Substitutions in a minibinder directed at a DUF192 domain

A tryptophan on a β-strand, with nonpolar side chains and a short charged helix nearby, marked the binding site on a DUF192 domain-containing protein from Candidatus Giovannonibacteria. All structures and outcomes described here were computed predictions, not experimental measurements.

Target sequence: MEAPLKTEEETKLIRIDGKKITVKIADTPEERERGLMGVTKVEGYDGMLFIFGADGDVSFWNKETPLDLDLVWIKDKQVLSVDFLPREPQSGLKILPSPGAIDMVLELPAGQAEEIGIMSGALVSLPPELELK

Starting minibinder, 93 residues: NAAEMPGVPSGAAIRFIYEELAPLSEKRKDEFEKAAAKKYPKFADAIKKLMAIVRKAKKAGDLEKYEDEFRKLFRENKKLGLAVGQAIIEELQ

Computed backbone of the complex, before any changes:
Amino acid sequence: MEAPLKTEEETKLIRIDGKKITVKIADTPEERERGLMGVTKVEGYDGMLFIFGADGDVSFWNKETPLDLDLVWIKDKQVLSVDFLPREPQSGLKILPSPGAIDMVLELPAGQAEEIGIMSGALVSLPPELELK
Amino acid sequence: NAAEMPGVPSGAAIRFIYEELAPLSEKRKDEFEKAAAKKYPKFADAIKKLMAIVRKAKKAGDLEKYEDEFRKLFRENKKLGLAVGQAIIEELQ
Repeated sequence: MEAPLKTEEETKLIRIDGKKITVKIADTPEERERGLMGVTKVEGYDGMLFIFGADGDVSFWNKETPLDLDLVWIKDKQVLSVDFLPREPQSGLKILPSPGAIDMVLELPAGQAEEIGIMSGALVSLPPELELK
Repeated sequence: NAAEMPGVPSGAAIRFIYEELAPLSEKRKDEFEKAAAKKYPKFADAIKKLMAIVRKAKKAGDLEKYEDEFRKLFRENKKLGLAVGQAIIEELQ
């Protein structure tokens, strides 16, 4: 008996201060490492939510990432801050440390955090299937 | 994209560090070690240990065999991976 085939990566709906954000999930070491590598345009969803098994300091980089990004740092369902990560072809390799311990990161195309109104202190609401963290 | 899990660089980050440092001549490895230690003096001893692991892995031609040694060193020295990554960018890019 074969295991069922996985058909496609699912998106999830999260909210930040009530604003809907449709995300793909990066929840394994491999998914978090890959992130948006090779992605030139985010279409059909708004961004990628990275989920870490324990809180702590992390670093993000733009390796193989051709898209300028906003990095939304999250701890305990609250936005700590938003940083800018430039695309590697323009800036060369960049490594950005988190602003202390975090448990999630939201990557959005650059400018989208401001357009949505995401600021420090904003409250993050997760669907039930993500609350088991 | 994540370059470091809490306390330990990702596999891709370890590979990046290795691939940038391992091909350097011994002279260039020594120059890198000195420059990185000068910039990050609290990590001077850990950077020396890192270069030793790089040399062992290169001699064996097998990074995967030594990944646990890299991970142990990074676990023992929080933010060493970030410091070394930054030094690589500044000195070698």

In the starting complex, the binder's N-terminal strand paired with the target backbone at Ser59 and Trp61, while its helices lay against target Trp61, Leu93, Ile95 and Pro97. Each mutant of the binder was made from the running best and compared with it, and substitutions were carried forward only where stated.

With Ile89→Thr in place, the binder was predicted to fall far short of the running best. In the fifth helix, Ile89 had rested against target Leu93 and Ile95, whereas the mutant could not be placed reliably. A smaller, polar side chain probably suited this hydrophobic patch poorly.

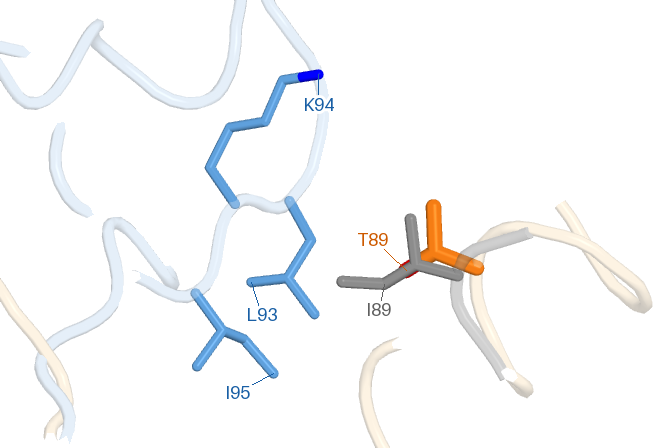
Ile89→Thr overlaid on the earlier pose, with the old side chain in gray, the new one in orange and target Leu93, Lys94 and Ile95 in blue. In every panel, a dashed line is a polar contact in that particular model; the text follows the consensus of the predictions, so the two can differ.

The modeled complex suggested that Ser10→Ala loosened binding. This loop serine had only grazed target Glu33, and alanine made no stable contact. Binder Asn1 shifted its hydrogen bonding from target Leu36 and Thr65 to Glu33, and binder Glu4 lost a bond to target Ser59, so the cost may have been indirect.

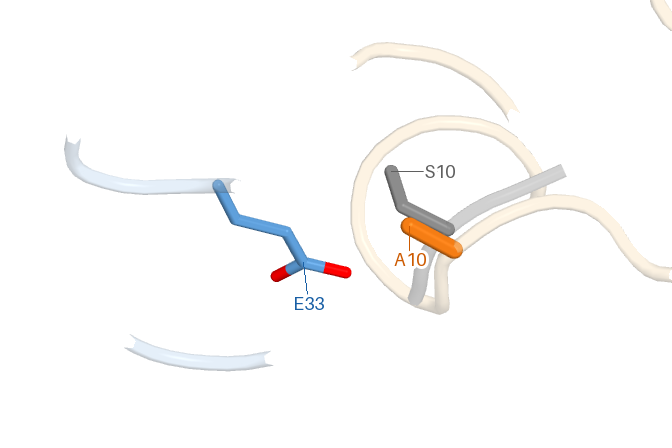
Ser10→Ala beside target Glu33.

Introducing Asn1→Gln, Ala2→Leu, Glu4→Lys and Met5→Arg sharply lowered predicted affinity. The original strand residues had paired with the target backbone and covered target Arg32, Phe52 and Phe60, but the mutant had no dependable binding mode. Added positive charge near target Arg32 may have contributed, although no substitution could be singled out.

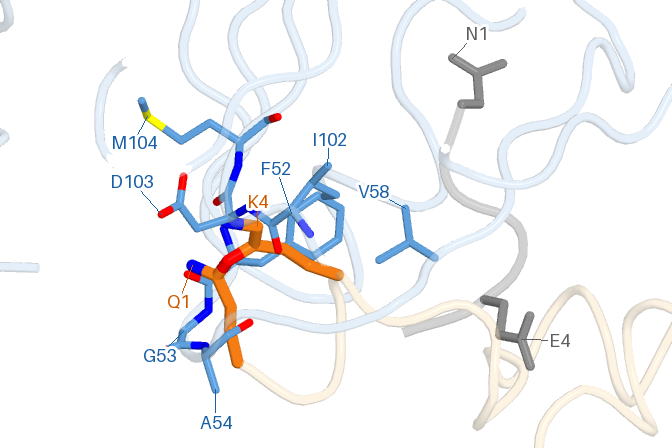
Asn1→Gln and Glu4→Lys overlaid on the earlier pose, with target residues including Phe52, Val58 and Asp103.

Ala12→Met brought essentially no shift in predicted binding. This first-helix position kept its backbone hydrogen bond to target Glu33 and its contact with Trp61, and methionine also reached target Met37 and Lys63. The added contact evidently offered little net benefit.

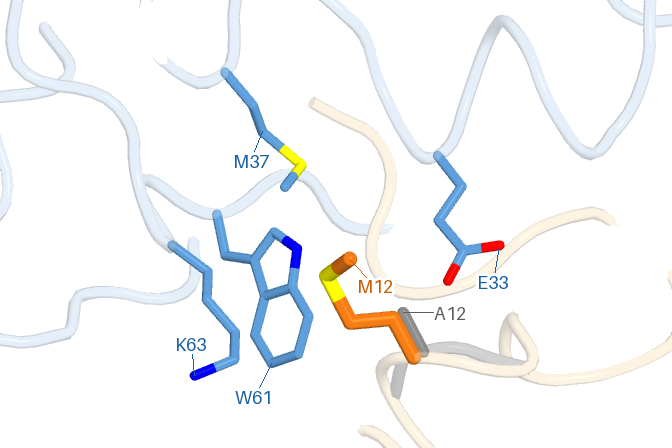
Ala12→Met with target Glu33, Met37, Trp61 and Lys63.

With Ala3→Phe in place, the binder was predicted to outperform the running best by a wide margin. The strand stayed paired with target Ser59, and where alanine had touched target Ser59 and Trp61, the ring spanned Trp61 and Ile95. It probably filled a hydrophobic space that a methyl group left open. Phe3 was carried forward.

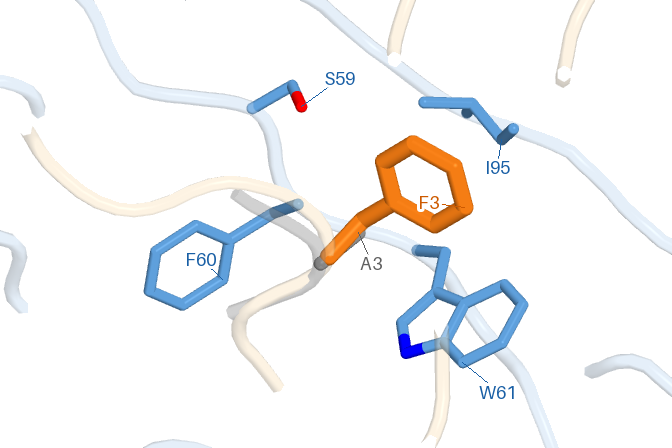
Ala3→Phe with target Ser59, Phe60, Trp61 and Ile95.

The modeled complex suggested that Ala2→Leu tightened binding. Leucine preserved this strand position's contacts with target Arg32 and Phe60, reached target Phe52 and gained a backbone hydrogen bond to target Trp61. Fuller burial against the two phenylalanines was a likely reason. Leu2, previously part of an unfavorable combination, was carried forward.

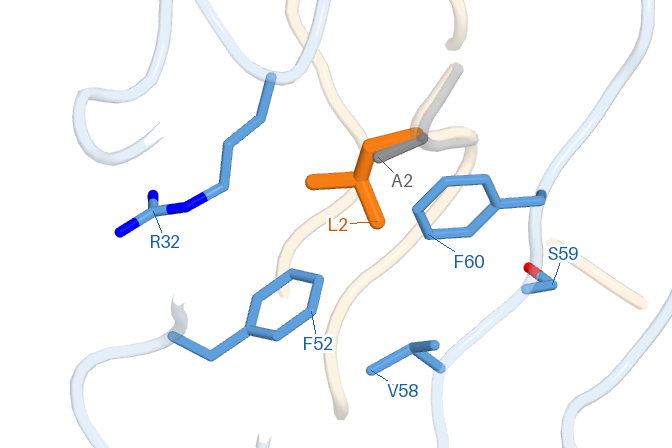
Ala2→Leu with target residues including Arg32, Phe52 and Phe60.

Introducing Asn1→Gln, Glu4→Phe, Val8→Lys and Phe43→Asn greatly lowered predicted affinity. Gln1 kept the hydrogen bond to target Thr65 but lost those from the asparagine side chain to target Trp61 and Lys63. Phe4 lost one to target Ser59. Binder positions 8 and 43 lay outside the interface, though effects on the fold could not be excluded.

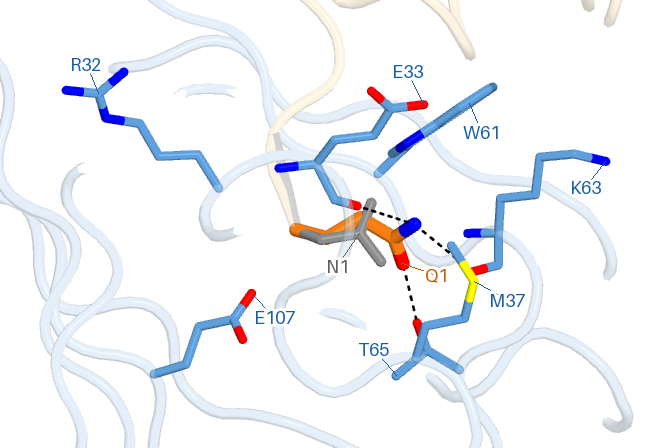
Asn1→Gln with target residues including Glu33, Trp61, Lys63 and Thr65.

Glu4→Asp produced a decline in predicted binding. The shorter acid made the same backbone hydrogen bonds to target Ser59, so local contacts did not explain the result. Elsewhere, binder Asn1 and Ser10 lost their packing against target Glu33, and Asn1 lost a hydrogen bond to target Trp61.

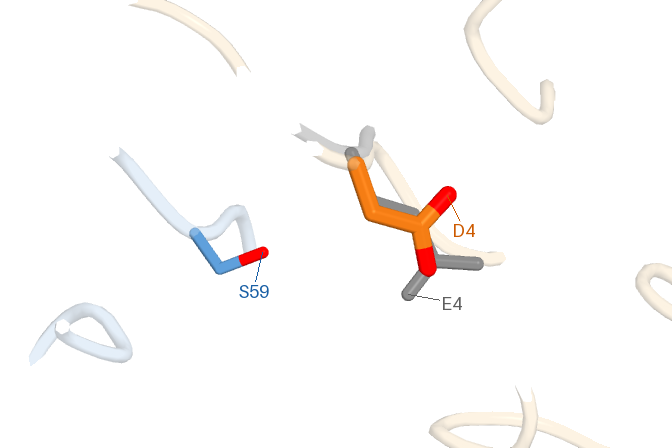
Glu4→Asp beside target Ser59.

With Phe3→Asn, Glu4→Leu, Ala12→Val and Gln86→Met in place, the binder was predicted to underperform the running best severely. No trustworthy pose emerged. The mutant lacked both the ring spanning target Trp61 and Ile95 and the amide that had bonded to the Ile95 backbone, and either loss could have contributed.

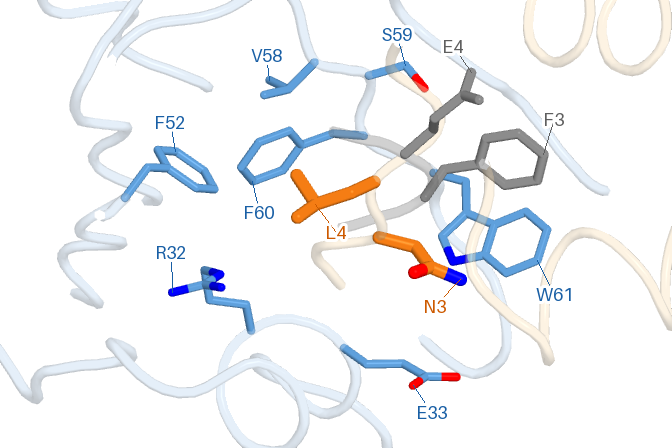
Phe3→Asn and Glu4→Leu with target residues including Ser59, Phe60 and Trp61.

The modeled complex suggested that Lys27→Glu left binding about the same. Neither side chain at this second-helix position engaged the target, which probably explained why the charge reversal was tolerated.

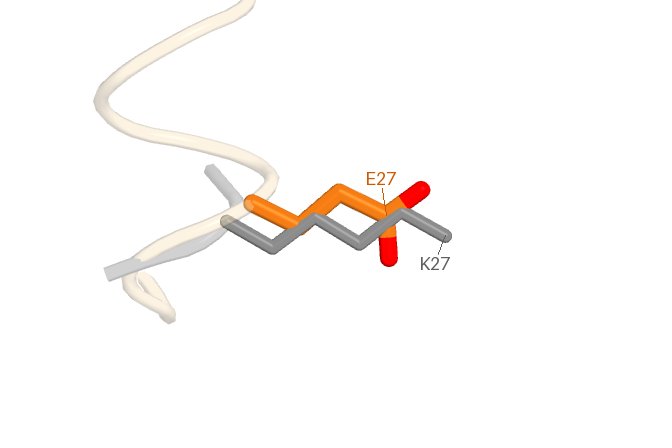
Lys27→Glu, with no target residue close enough to be drawn.

Introducing Asn1→Arg, Glu4→Gly, Phe16→Tyr and Leu82→Met lowered predicted affinity substantially. Arg1 lacked the side-chain hydrogen bonds to target Trp61 and Thr65, and Gly4 lost a bond to target Ser59, although Tyr16 and Met82 reached target Lys63 and Pro97, respectively. A more flexible, less well anchored strand may have outweighed those additions.

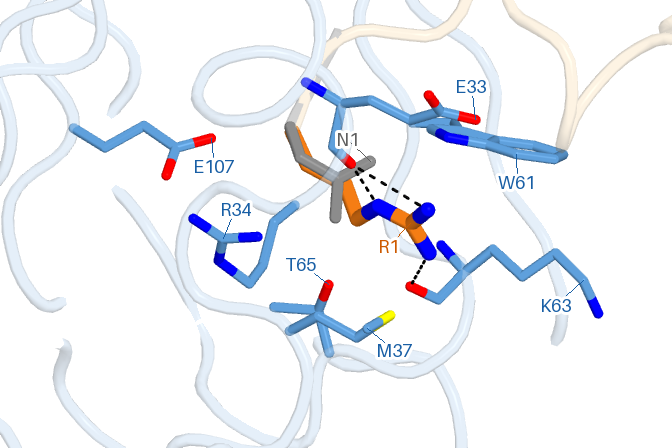
Asn1→Arg with target residues including Glu33, Trp61, Thr65 and Glu107.

Phe3→Ile gave a steep decline in predicted binding. Isoleucine touched the same target residues, Ser59, Phe60, Trp61 and Ile95, but binder Leu2 lost its hydrogen bond to Trp61 and binder Asn1 its packing against target Glu33 and Arg34. Hydrophobicity alone seemed insufficient, perhaps because a branched side chain could not reproduce the ring's broad, flat surface.

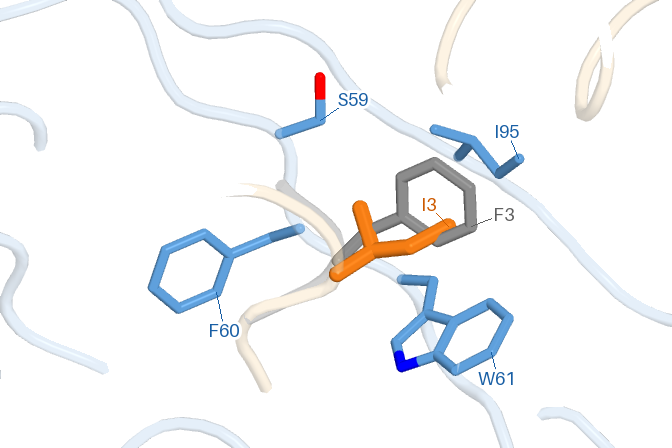
Phe3→Ile with target Ser59, Phe60, Trp61 and Ile95.

With Phe3→Ser in place, the binder was predicted to trail far behind the running best. Serine formed a hydrogen bond to the backbone of target Ser59 and still touched Trp61, but no longer reached target Phe60 or Ile95. The polar bond apparently could not replace the buried ring.

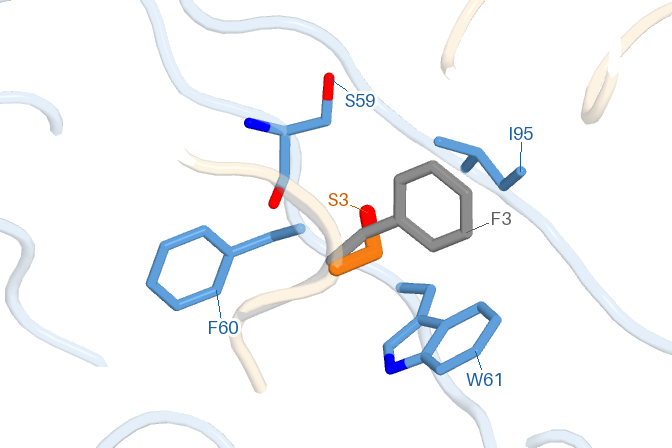
Phe3→Ser with target Ser59, Phe60, Trp61 and Ile95.

The modeled complex suggested that Gly85→Met loosened binding considerably. Glycine in the fifth helix had only brushed target Ile95, whereas methionine pressed against target Trp61, Leu93 and Ile95. Binder Pro6 and Lys79 both lost contact with target Asp57, suggesting that bulk in an already occupied patch displaced other parts of the interface.

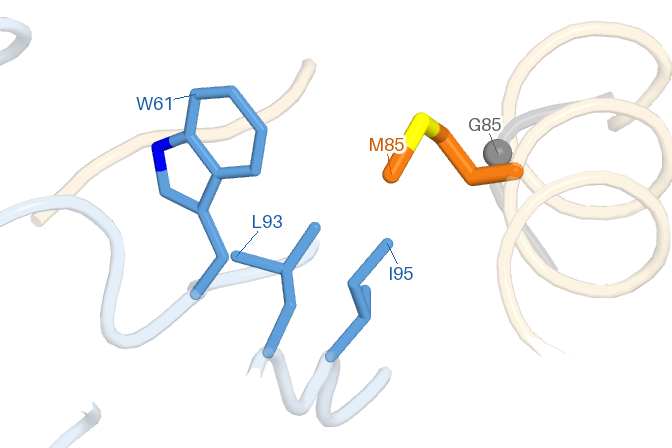
Gly85→Met with target Trp61, Leu93 and Ile95.

Introducing Asn1→Asp, Glu4→Asp, Ala13→Leu and Leu82→Ile markedly lowered predicted affinity. Asp1 placed a negative charge near target Glu107 and lost packing against target Glu33, Arg34 and Met37. Asp4 kept its backbone bonds, Leu13 found no steady partner, and Ile82 added contact with target Pro97. Charge repulsion was a plausible cause, but was not tested alone.

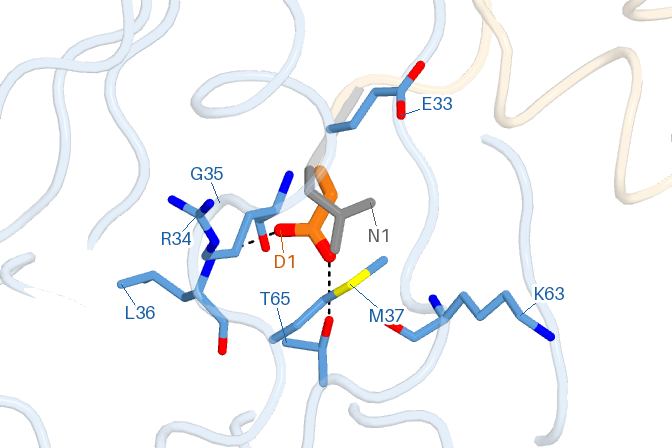
Asn1→Asp with target residues including Gly35, Leu36 and Thr65.

Leu2→Ile gave no appreciable shift in predicted binding. Isoleucine retained the backbone hydrogen bonds and the packing against target Arg32, Phe52 and Phe60, so this pocket appeared to accept either aliphatic shape. Leucine was retained.

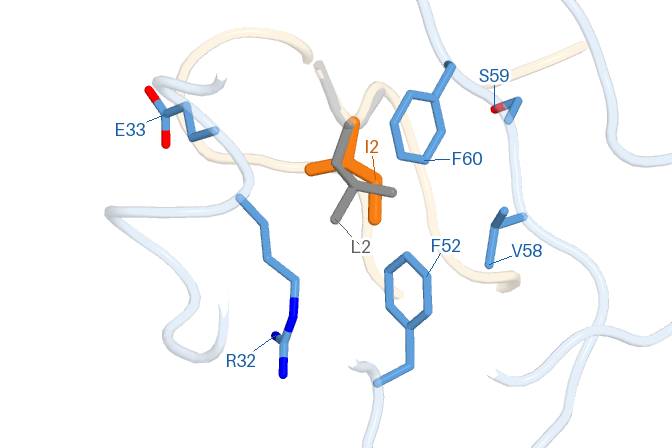
Leu2→Ile with target residues including Arg32, Phe52 and Phe60.

With Leu2→Phe, Phe3→Leu, Glu4→Leu and Phe16→Asp in place, the binder was predicted to do far worse than the running best. Its position on the target was uncertain. Both rings that had contacted target Trp61 were gone, one replaced by a charge ill suited to burial, but the individual effects could not be separated.

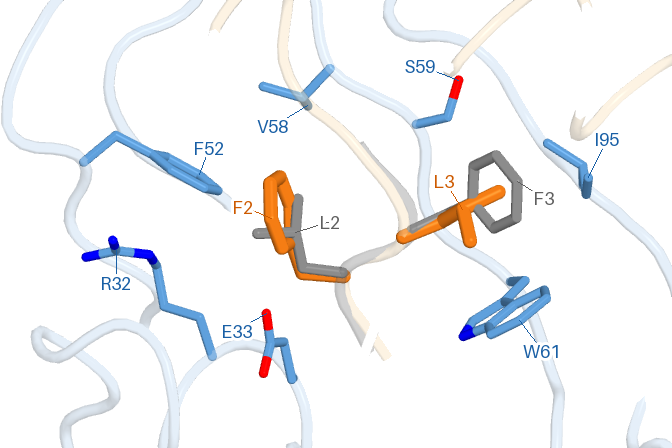
Leu2→Phe and Phe3→Leu with target residues including Phe52, Trp61 and Ile95.

Modeling suggested that Ser10→Thr, Ala13→Arg, Phe16→Met and Leu82→Gln greatly loosened binding. No reliable complex was obtained, even with the strand sequence intact. Binder Ala13, Phe16 and Leu82 had faced the patch formed by target Trp61, Leu93 and Ile95, where added charge and polarity were probably unfavorable.

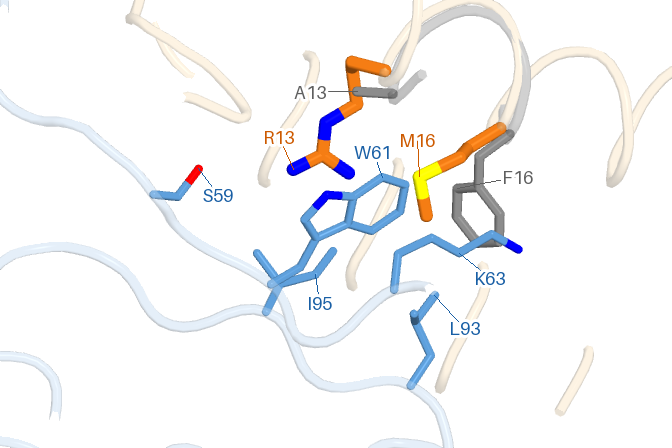
Phe16→Met and Ala13→Arg overlaid on the earlier pose, with target residues including Trp61, Lys63 and Leu93.

Introducing Glu4→Asp, Pro6→Ala, Ser10→Gly and Glu90→Ala raised predicted affinity. Asp4 now hydrogen-bonded to target Ser59 through its side chain, and Ala6 formed a backbone hydrogen bond with target Asp57. Alanine has the amide hydrogen that proline lacks, which may have let the strand pairing extend. Gly10 only skimmed target Glu33, and position 90 remained out of contact. Because Glu4→Asp alone had been unfavorable, the gain presumably depended on one or more of its companions. All four were carried forward.

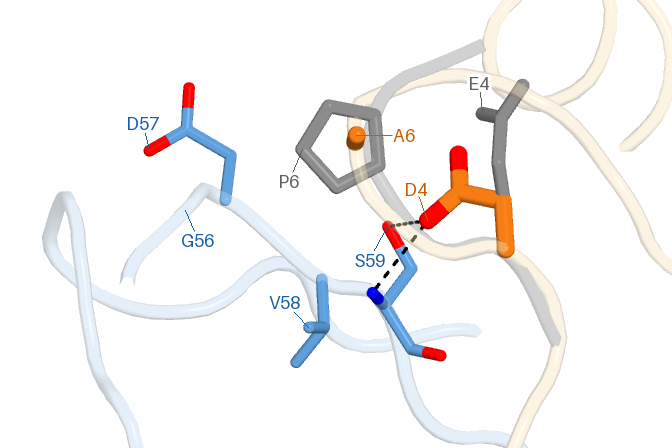
Glu4→Asp and Pro6→Ala with target Gly56, Asp57, Val58 and Ser59.

This mutant was the best design overall, with a confidently modeled interface and far better predicted binding than the start. It carried Ala2→Leu, Ala3→Phe, Glu4→Asp, Pro6→Ala, Ser10→Gly and Glu90→Ala.

Final sequence: NLFDMAGVPGGAAIRFIYEELAPLSEKRKDEFEKAAAKKYPKFADAIKKLMAIVRKAKKAGDLEKYEDEFRKLFRENKKLGLAVGQAIIAELQ

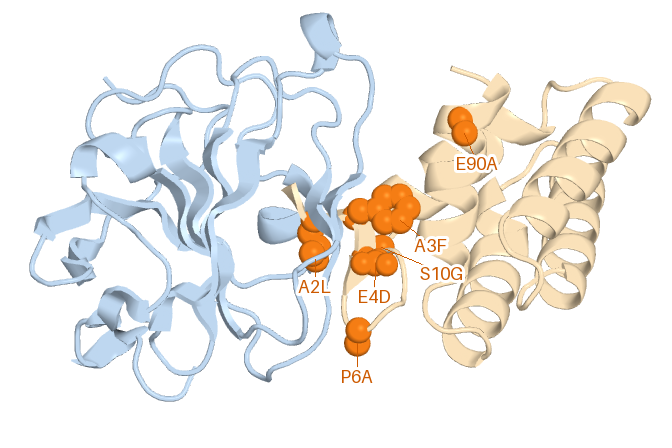
The final complex, with the target in pale blue, the binder in pale orange and side chains that differ from the start as orange spheres.

Taken together, the predictions favored an N-terminal binder strand paired with the target from Asp57 to Trp61. The clearest preferences were phenylalanine at binder position 3, spanning target Trp61 and Ile95, and leucine or isoleucine at position 2, against target Phe52 and Phe60. A small neutral amide suited the hydrogen-bonding site at position 1, although alternatives appeared only in combinations. Binder Asp4 and Ala6 were likewise favored only as part of a group.

On the binder's helices, the favored designs kept nonpolar Phe16, Leu82 and Ile89 over target Trp61, Leu93 and Ile95, with binder Gln86 bonded to the target backbone. The predictions argued against a small or β-branched residue at binder position 3, alanine at 10, bulk at 85 and a smaller polar residue at 89, and more tentatively against an acid near target Glu107.